Researcher: The target is a prolyl oligopeptidase family protein from Sphingomonadaceae: MTKIGAGGIALTGEEIAVETGDGIRLNAMLYRPSMAASGPRPAVILCPGGVGTGMFEIVEWLAGPLRDAGFVALTMNWRSGLPDHDPDDVSAGIDWLRAQPGVDGSRIGVMGMSRGGNAALRATARDQRLKACVTFGAVTDLLQQAQGVKDYAPGRYRMFLDWLGSPEENADRYRAVSAITEAAKIRQPLLLVHGQHDMHSPPEQSLWMNEAVRAGGNGESRVEIVPMMCHYGDVIPNHFGFDRLRSIIIPFLIERL

The starting minibinder is: MKTREERRKEFLSAMDEAAEKLIKEHPEKKEKILKLKEAMGKAYDADIFDIKKPDEAIKEFLK

The predicted pose of the binder on its target:
């Protein structure tokens, strides 16, 4: 039975909870392919953006299509509005997936949007059970973004102040939760996708992250800046929705998982 | 780094170009395309200035 989520978005998965090792329940949606052959399936954890504990509705456009392409997909919200434990929540998702029948625990990847992109990257740096990472519109250097958006996007700057405090007084905290700080640890295939017209997180965030990952020795990292695209996908959604993003992301995951 | 106004102009220009192309390809969808363009412009402006309002605009956009 289809659940109607935030914004009236039909969620085509099964509602479940992921319990962390320290007893925290994470709201999640599970998408299982209806496959009769070929044994256990690869899986992808999808990490949403949004405020508060996250809005996994905003990754439905990929979760369903991944299931239809033969992946087990798991979307997950966060334990907290603060990003400190986002990588731990991804690792709990990996633990949960490896315990499920029909999942090949050696072929788990991660996808993330915005905050979820930062989380996916941090998790990939810390948990080698993740075999590939893809992001869309990621925030990767939160200190640099907070400082850089002050005059450019004052609403974004105020969001950072409320979220993590003044970057001038809290620079160490900003660095500690920024994926770019851990870039040298990422050895897995990485695809950073970014809209050319993204004002929430300028495309430089993905360009800088890619540069840092490659400088750490990972030649399997690349970036794709997509023209006529913003933080939410196409600058004008066409009647096909997120088709361009799917055509970039799904083949990468098929190839690497 | 581009200024806020420069990026806004580029975004609005990209929306106009995309809408024009889509309307030419799908003239029967003209009203829907123009409504989406308007919604994207509002979501963009709300996101810059009021954090709480971007969530409402995003929800409207995702309908």
């Amino acid at each position: 039975m289809t659940k109607i989520g935030a914004g009236g978005i039909a969620l085509t998965g099964e509602e479940i909870a992921v319990e962390t090792g320290d007893g925290i329940r994470l709201n999640a949606m599970l998408y299982r392919p209806s496959m009769a052959a070929s044994g256990p399936r690869p899986a992808v954890i999808l990490c949403p953006g949004g405020v508060g504990t996250g809005m996994f509705e905003i990754v439905e456009w990929l979760a369903g299509p991944l299931r239809d392409a033969g992946f087990v997909a798991l979307t997950m919200n966060w334990r907290s509005g603060l990003p400190d434990h986002d990588p731990d929540d991804v690792s709990a998702g990996i633990d949960w997936l490896r315990a499920q029948p029909g999942v090949d625990g050696s072929r788990i990847g991660v996808m993330g949007m915005s905050r979820g992109g930062n989380a996916a990257l941090r998790a990939t740096a810390r948990d080698q059970r993740l075999k590939a990472c893809v992001t869309f519109g990621a925030v990767t250097d939160l200190l640099q973004q907070a400082q850089g958006v002050k005059d450019y996007a004052p609403g974004r700057y105020r969001m950072f102040l409320d979220w993590l405090g003044s970057p001038e007084e809290n620079a160490d905290r900003y660095r500690a939760v920024s994926a770019i700080t851990e870039a040298a640890k990422i050895r897995q295939p990485l695809l950073l996708v970014h809209g050319q017209h993204d004002m929430h997180s300028p495309p430089e965030q993905s360009l800088w992250m890619n540069e840092a990952v490659r400088a750490g020795g990972n030649g399997e990292s690349r970036v794709e800046i997509v023209p006529m695209m913003c933080h939410y996908g196409d600058v004008i959604p066409n009647h096909f929705g997120f088709d361009r993003l799917r055509s970039i992301i799904i083949p990468f995951l098929i190839e690497r998982l | 780094m581009k200024t806020r106004e420069e990026r806004r102009k580029e975004f609005l220009s990209a929306m106009d170009e995309a809408a024009e192309k889509l309307i030419k390809e799908h003239p029967e969808k003209k009203e829907k395309i123009l409504k989406l363009k308007e919604a994207m412009g509002k979501a963009y402006d709300a996101d810059i200035f009021d954090i709480k309002k971007p969530d409402e605009a995003i929800k409207e956009f995702l309908k």

Modeller: All structures and outcomes here are computed predictions, not measurements.

Researcher: Is A14Y an improvement or a regression over the starting design?

Modeller: A predicted regression, so the start remains the current lead. Binder Ala14, in helix 1, nestles against target His197, Met228 and Val235. The tyrosine mutant cannot be placed reliably, which suggests there is too little room for a ring.

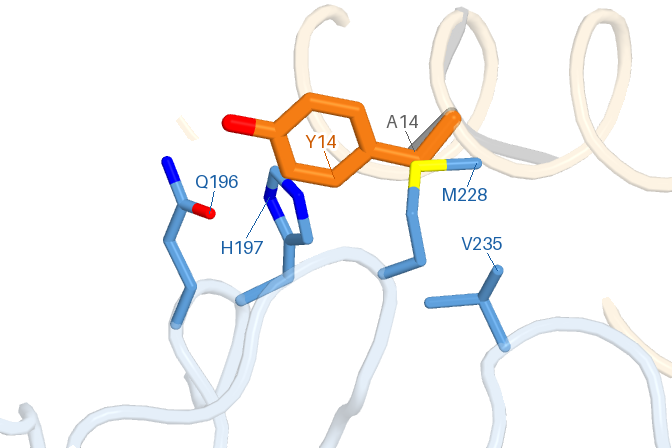
A14Y overlaid on the earlier pose near target His197, Met228 and Val235, with the old side chain gray, the new one orange and target residues blue. Here and below, any dashes link polar atoms that lie close in one sampled model; the text follows the consensus of the predictions, so the two can differ.

Researcher: How would you describe the impact of F49Y on binding?

Modeller: Negligible, by prediction, so Phe49 stays. Either ring in this binder loop only grazes target Gly155, and the added hydroxyl appears to have little to do.

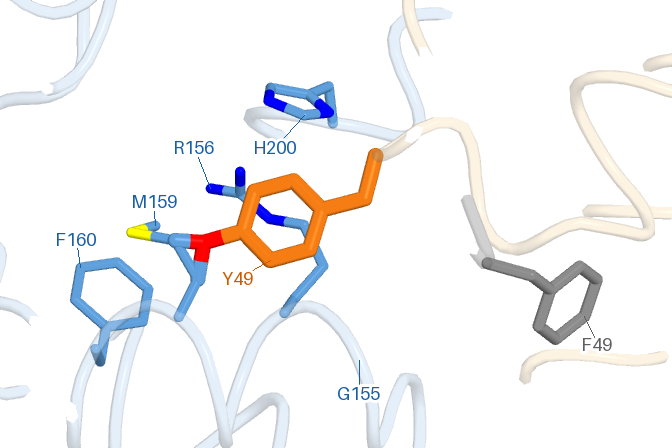
F49Y near target Gly155, Met159 and His200, with the old binder overlaid on the new pose.

Researcher: Is M15F+D47N predicted to strengthen or weaken binding?

Modeller: Predicted to weaken it, and neither replacement is kept. Binder Met15 in helix 1 rests on target Val235 and Ile236, while the binder's loop residue Asp47 brushes target Gly155, Arg156 and His200. The mutant's position is uncertain, and either added bulk or lost charge could be responsible.

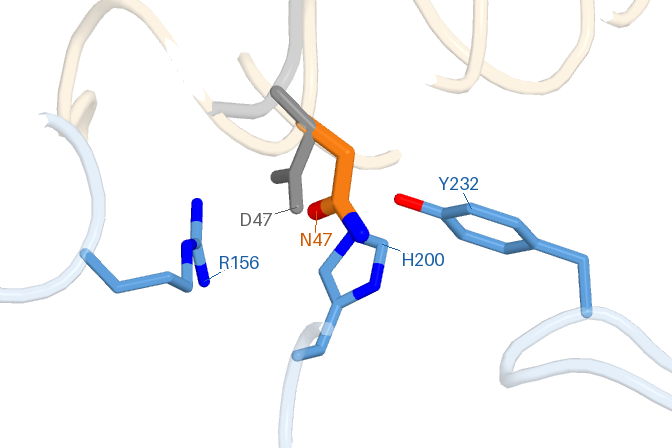
D47N overlaid on the earlier pose near target Arg156, His200 and Tyr232.

Researcher: Does R7E improve on the current lead or fall behind?

Modeller: It is predicted to fall behind, so Arg7 stays. This binder arginine in helix 1 forms a salt bridge with target Glu204, hydrogen-bonds to Tyr152 and lies against Tyr152 and Met199. Glutamate yields no dependable binding arrangement, plausibly because it brings like charges together.

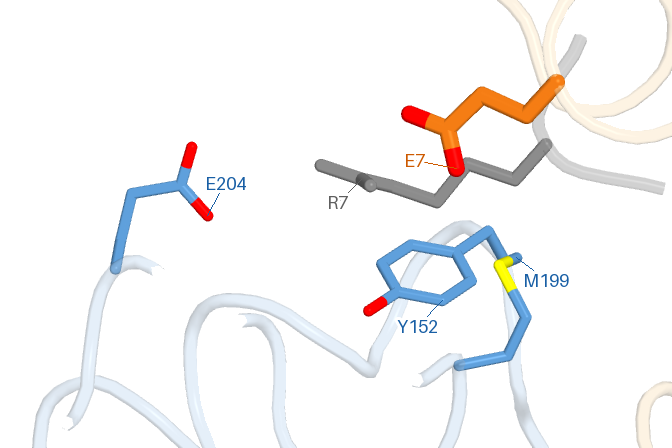
R7E beside target Tyr152, Met199 and Glu204.

Researcher: What impact does R4F have?

Modeller: Positive, in the prediction, and it becomes the current lead. Both side chains, on binder helix 1, lean against target Tyr152, but an uncharged aromatic ring probably suits that tyrosine better. The gain comes despite binder Arg7 losing its packing and hydrogen bond with target Tyr152.

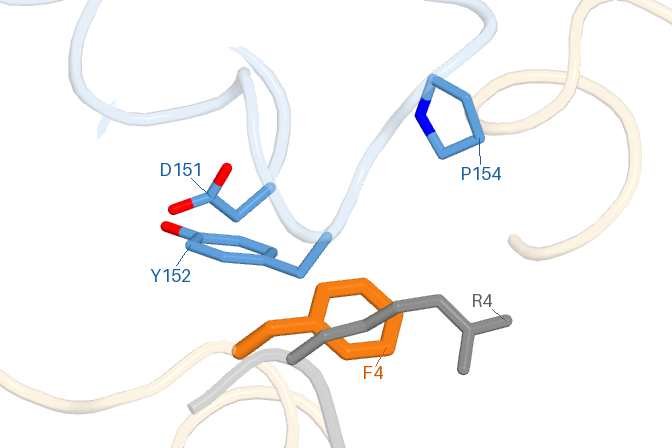
R4F beside target Asp151, Tyr152 and Pro154.

Researcher: Should F4I+Y44R+D50T strengthen or weaken binding?

Modeller: It is expected to weaken it, so the current lead stands. Binder Ile4 keeps target Tyr152 and adds Met199. In binder helix 2, Arg44 keeps the tyrosine's contact with target Met199 and adds Tyr232. Binder loop position 50 trades a faint touch on target Arg158 for one on Gly155. Elsewhere, binder Ile48 gains target Met199 and binder Ala14 loses target Val235. These contacts do not readily explain the decline.

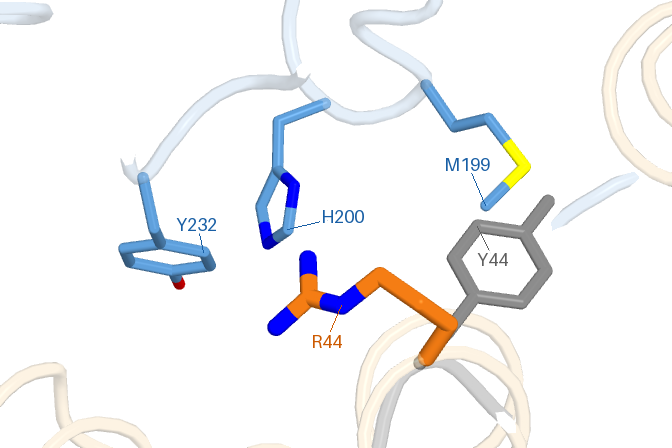
Y44R beside target Met199, His200 and Tyr232.

Researcher: Is R8N+F11I+M40K a step forward or back?

Modeller: A predicted step back, and it is dropped. In binder helix 1, Arg8 skims target Met199, while Phe11 covers target His197, Met199, Cys230 and Val235. Binder Met40 in helix 2 meets target Pro237. No trustworthy placement emerges for the mutant. Losing the broad ring or putting a charge beside proline could hurt, but the effects are not separated.

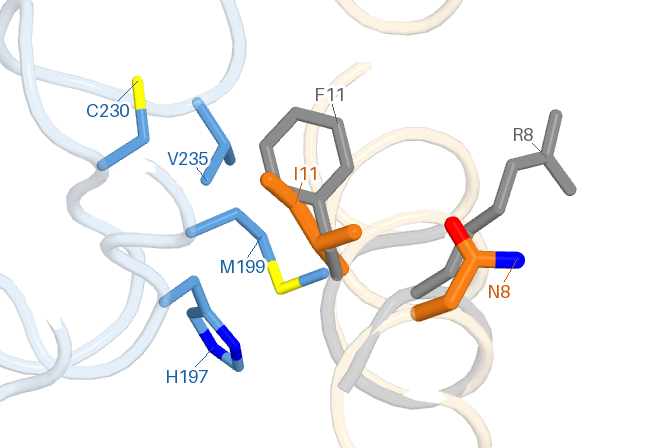
F11I and R8N near target His197, Met199, Cys230 and Val235.

Researcher: How does M40W affect binding?

Modeller: Favorably, as modelled, making it the current lead. Binder Trp40 retains target Pro237, reaches Tyr232 and hydrogen-bonds to the Val235 backbone. The large ring and its NH donor probably help. Binder Tyr44 also gains a hydrogen bond to target His200, while binder Ile48 moves from target Ala153 and Gly155 to Met199 and His200.

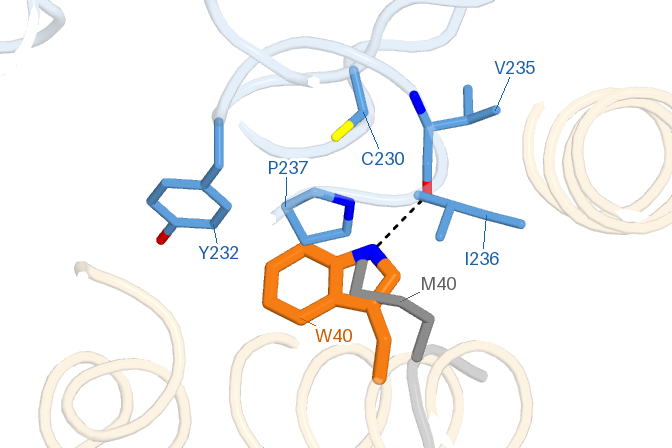
M40W beside target Tyr232, Val235 and Pro237.

Researcher: Does L62M tighten or loosen binding?

Modeller: Neither; predicted binding stays about the same, and Leu62 remains. This leucine in binder helix 3 contacts target Ile9 and Ile58, whereas methionine merely brushes target Tyr232. The leucine's contacts seem dispensable here.

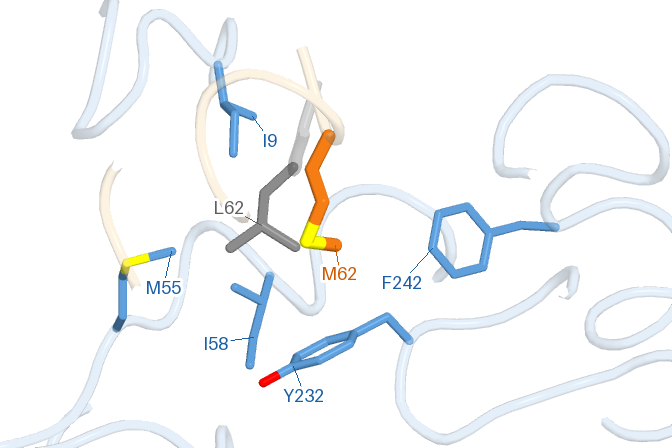
L62M with target Ile9, Ile58 and Tyr232.

Researcher: Is Y44W an improvement or a regression?

Modeller: A computed regression, so Tyr44 stays. The binder tyrosine fits among target Met199, His200, Cys230 and Tyr232 and hydrogen-bonds to His200. Tryptophan keeps only the packing against Met199 and His200, and binder Asp47 loses its hydrogen bond to target Tyr232. The smaller, hydroxyl-bearing ring seems the better fit.

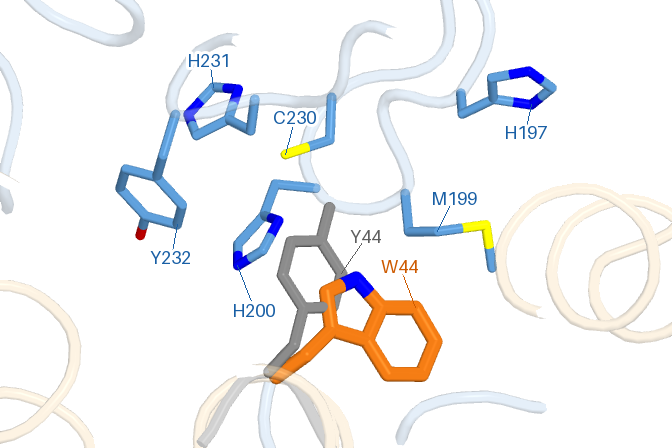
Y44W among target Met199, His200, Cys230 and Tyr232.

Researcher: What is the effect of M1H+W40Y?

Modeller: Negative, according to the prediction, and both are discarded. Met1, at the binder's tip, lies against target Pro202, Glu204 and Trp208, while histidine only grazes target Gln144. Binder Tyr40 holds target Pro237 but loses Tyr232 and the bond to Val235. The hydrogen bonds from binder Tyr44 to target His200 and binder Asp47 to target Tyr232 also go. Either replacement could account for the drop.

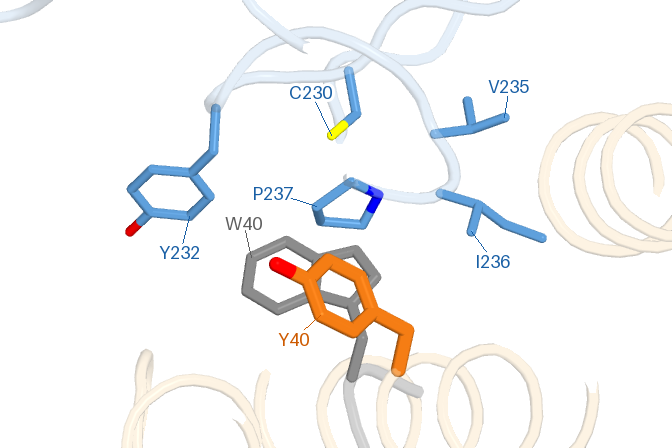
W40Y beside target Tyr232, Val235 and Pro237.

Researcher: Would E5Y+D55N strengthen or weaken binding?

Modeller: It is predicted to strengthen it and becomes the current lead. In binder helix 1, Glu5 has no stable partner, and tyrosine just reaches target Tyr152. Position 55, in binder helix 3, moves from target Val51 to Gly7. The whole binder shifts: its Asp47 gains target Pro154 and a hydrogen bond to the Gly155 backbone, and its Phe49 gains target His200. Binder Trp40 loses its hydrogen bond to target Val235, and binder Tyr44 and Asp47 lose theirs to target His200. The new seating may explain the gain, but neither replacement can be credited alone.

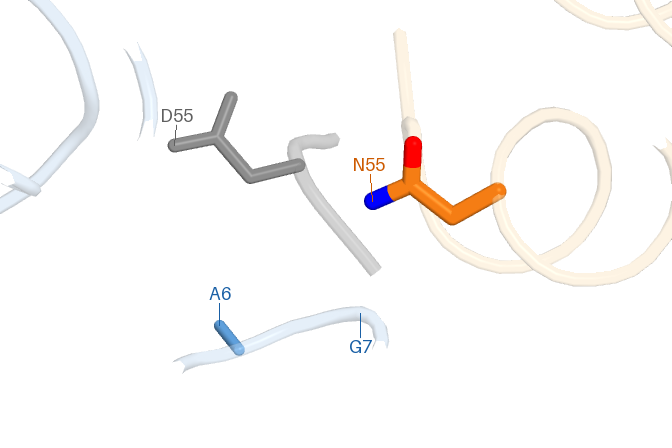
D55N near target Ala6 and Gly7, with the old binder overlaid on the new pose.

Researcher: Is A19S+Y44R+L62D better or worse than the current lead?

Modeller: Worse, as computed, so it is not carried forward. Position 19 in binder helix 1 skims target Ile236 either way. Binder Tyr44 contacts target Met199, His200 and Tyr232, with a backbone hydrogen bond to Arg156, and binder Leu62 now rests on target His239. Neither charged substitute holds a lasting contact, which probably outweighs binder Asp47's new contacts around target Gly155.

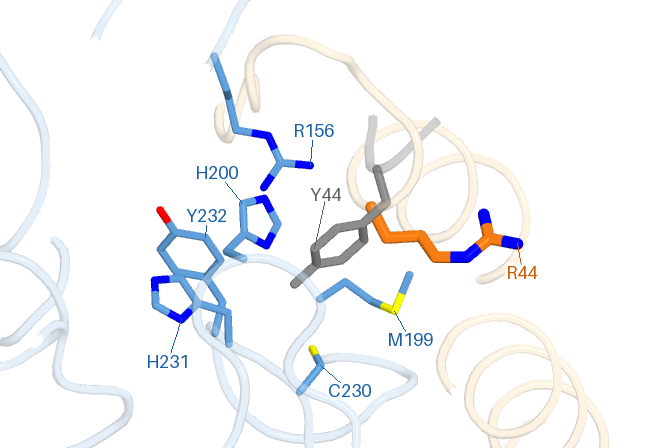
Y44R near target Arg156, Met199, His200 and Tyr232.

Researcher: How would you describe the impact of A18Q+W40M+P54I?

Modeller: Positive, by prediction, and it becomes the current lead. In binder helix 1, Gln18 extends alanine's contact with target Ile236 to Val235. In binder helix 3, Ile54 meets target Tyr232, where proline has no regular partner. Binder Met40 gives up tryptophan's hold on target Tyr232 and Pro237, so the new packing may compensate. Among other shifts, binder Tyr44 regains its hydrogen bond to target His200, while binder Asp47 loses its bond to target Gly155. The credit belongs to the combination.

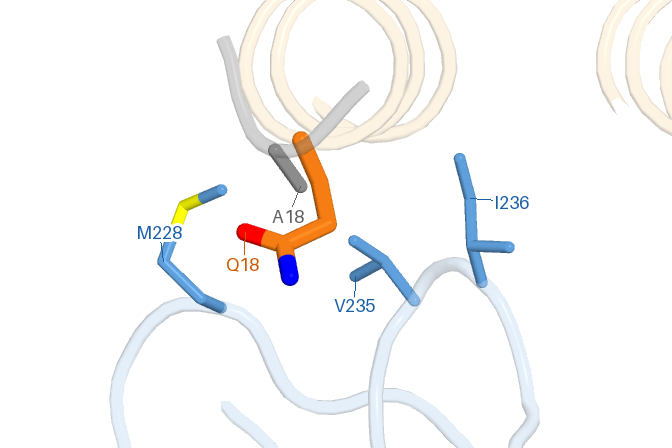
A18Q beside target Met228, Val235 and Ile236.

Researcher: Is F49P expected to strengthen or weaken binding?

Modeller: Expected to weaken it greatly, so Phe49 stays. This binder ring now spans target Gly155, Arg156, Met159, Met199 and His200, of which proline keeps only His200. Binder Tyr44 also loses its hydrogen bond to that histidine. Losing the ring, and perhaps constraining the loop, apparently costs far more than new packing from helix 2 restores.

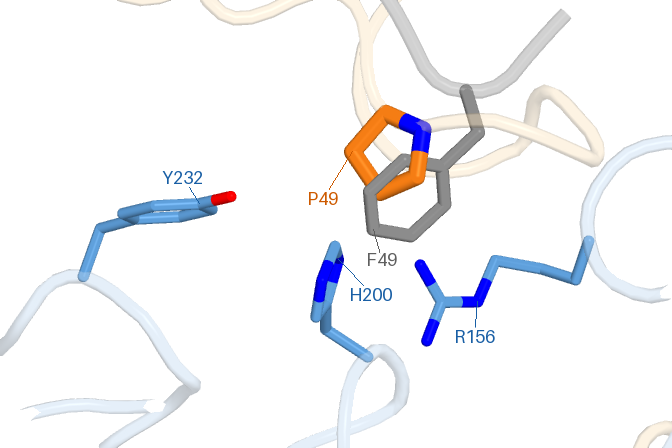
F49P near target Arg156, His200 and Tyr232, with the old binder overlaid on the new pose.

Researcher: Is E10Q+M15A+E17M an improvement or a regression?

Modeller: Neither; it is predicted to perform on par, and the current lead stays. All three sit in binder helix 1. Position 10 grazes target His197 either way, Ala15 loosens contact with target Val235 and Ile236, and Met17 eases away from target Met228. Binder Gln18 may offset this by reaching target Asp234 and hydrogen-bonding to the Val235 backbone.

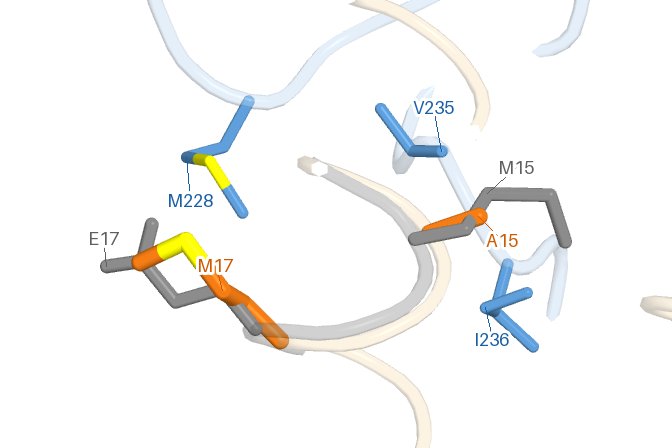
M15A and E17M near target Met228, Val235 and Ile236.

Researcher: Which design ranks best overall?

Modeller: The mutant carrying R4F+E5Y+A18Q+P54I+D55N, which has a confidently modelled interface and is predicted to bind far better than the start: MKTFYERRKEFLSAMDEQAEKLIKEHPEKKEKILKLKEAMGKAYDADIFDIKKINEAIKEFLK

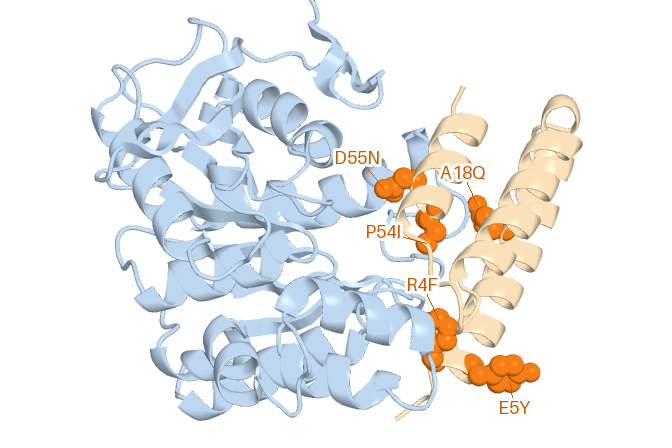
The final complex, with the target pale blue, the binder pale orange and side chains that differ from the start as orange spheres.

Researcher: What does this target want from a binder?

Modeller: The predictions favor aromatic packing supported by well-placed polar groups. On binder helix 1, that means phenylalanine at 4 against target Tyr152, arginine at 7 opposite target Glu204, and a small residue at 14. Further along, they favor tyrosine at 44 by target Met199 and His200, and an aromatic ring at 49 over target Met159 and His200.

With less certainty, since these are only changed in combination, they favor binder Met1, Tyr5, Phe11 and Gln18, with binder Ile54 and Asn55 against target Tyr232. Tryptophan at binder position 40 helps in one setting, though the best design does without it. The replacements to avoid are glutamate at 7, tyrosine at 14, tryptophan and probably arginine at 44, and above all proline at 49.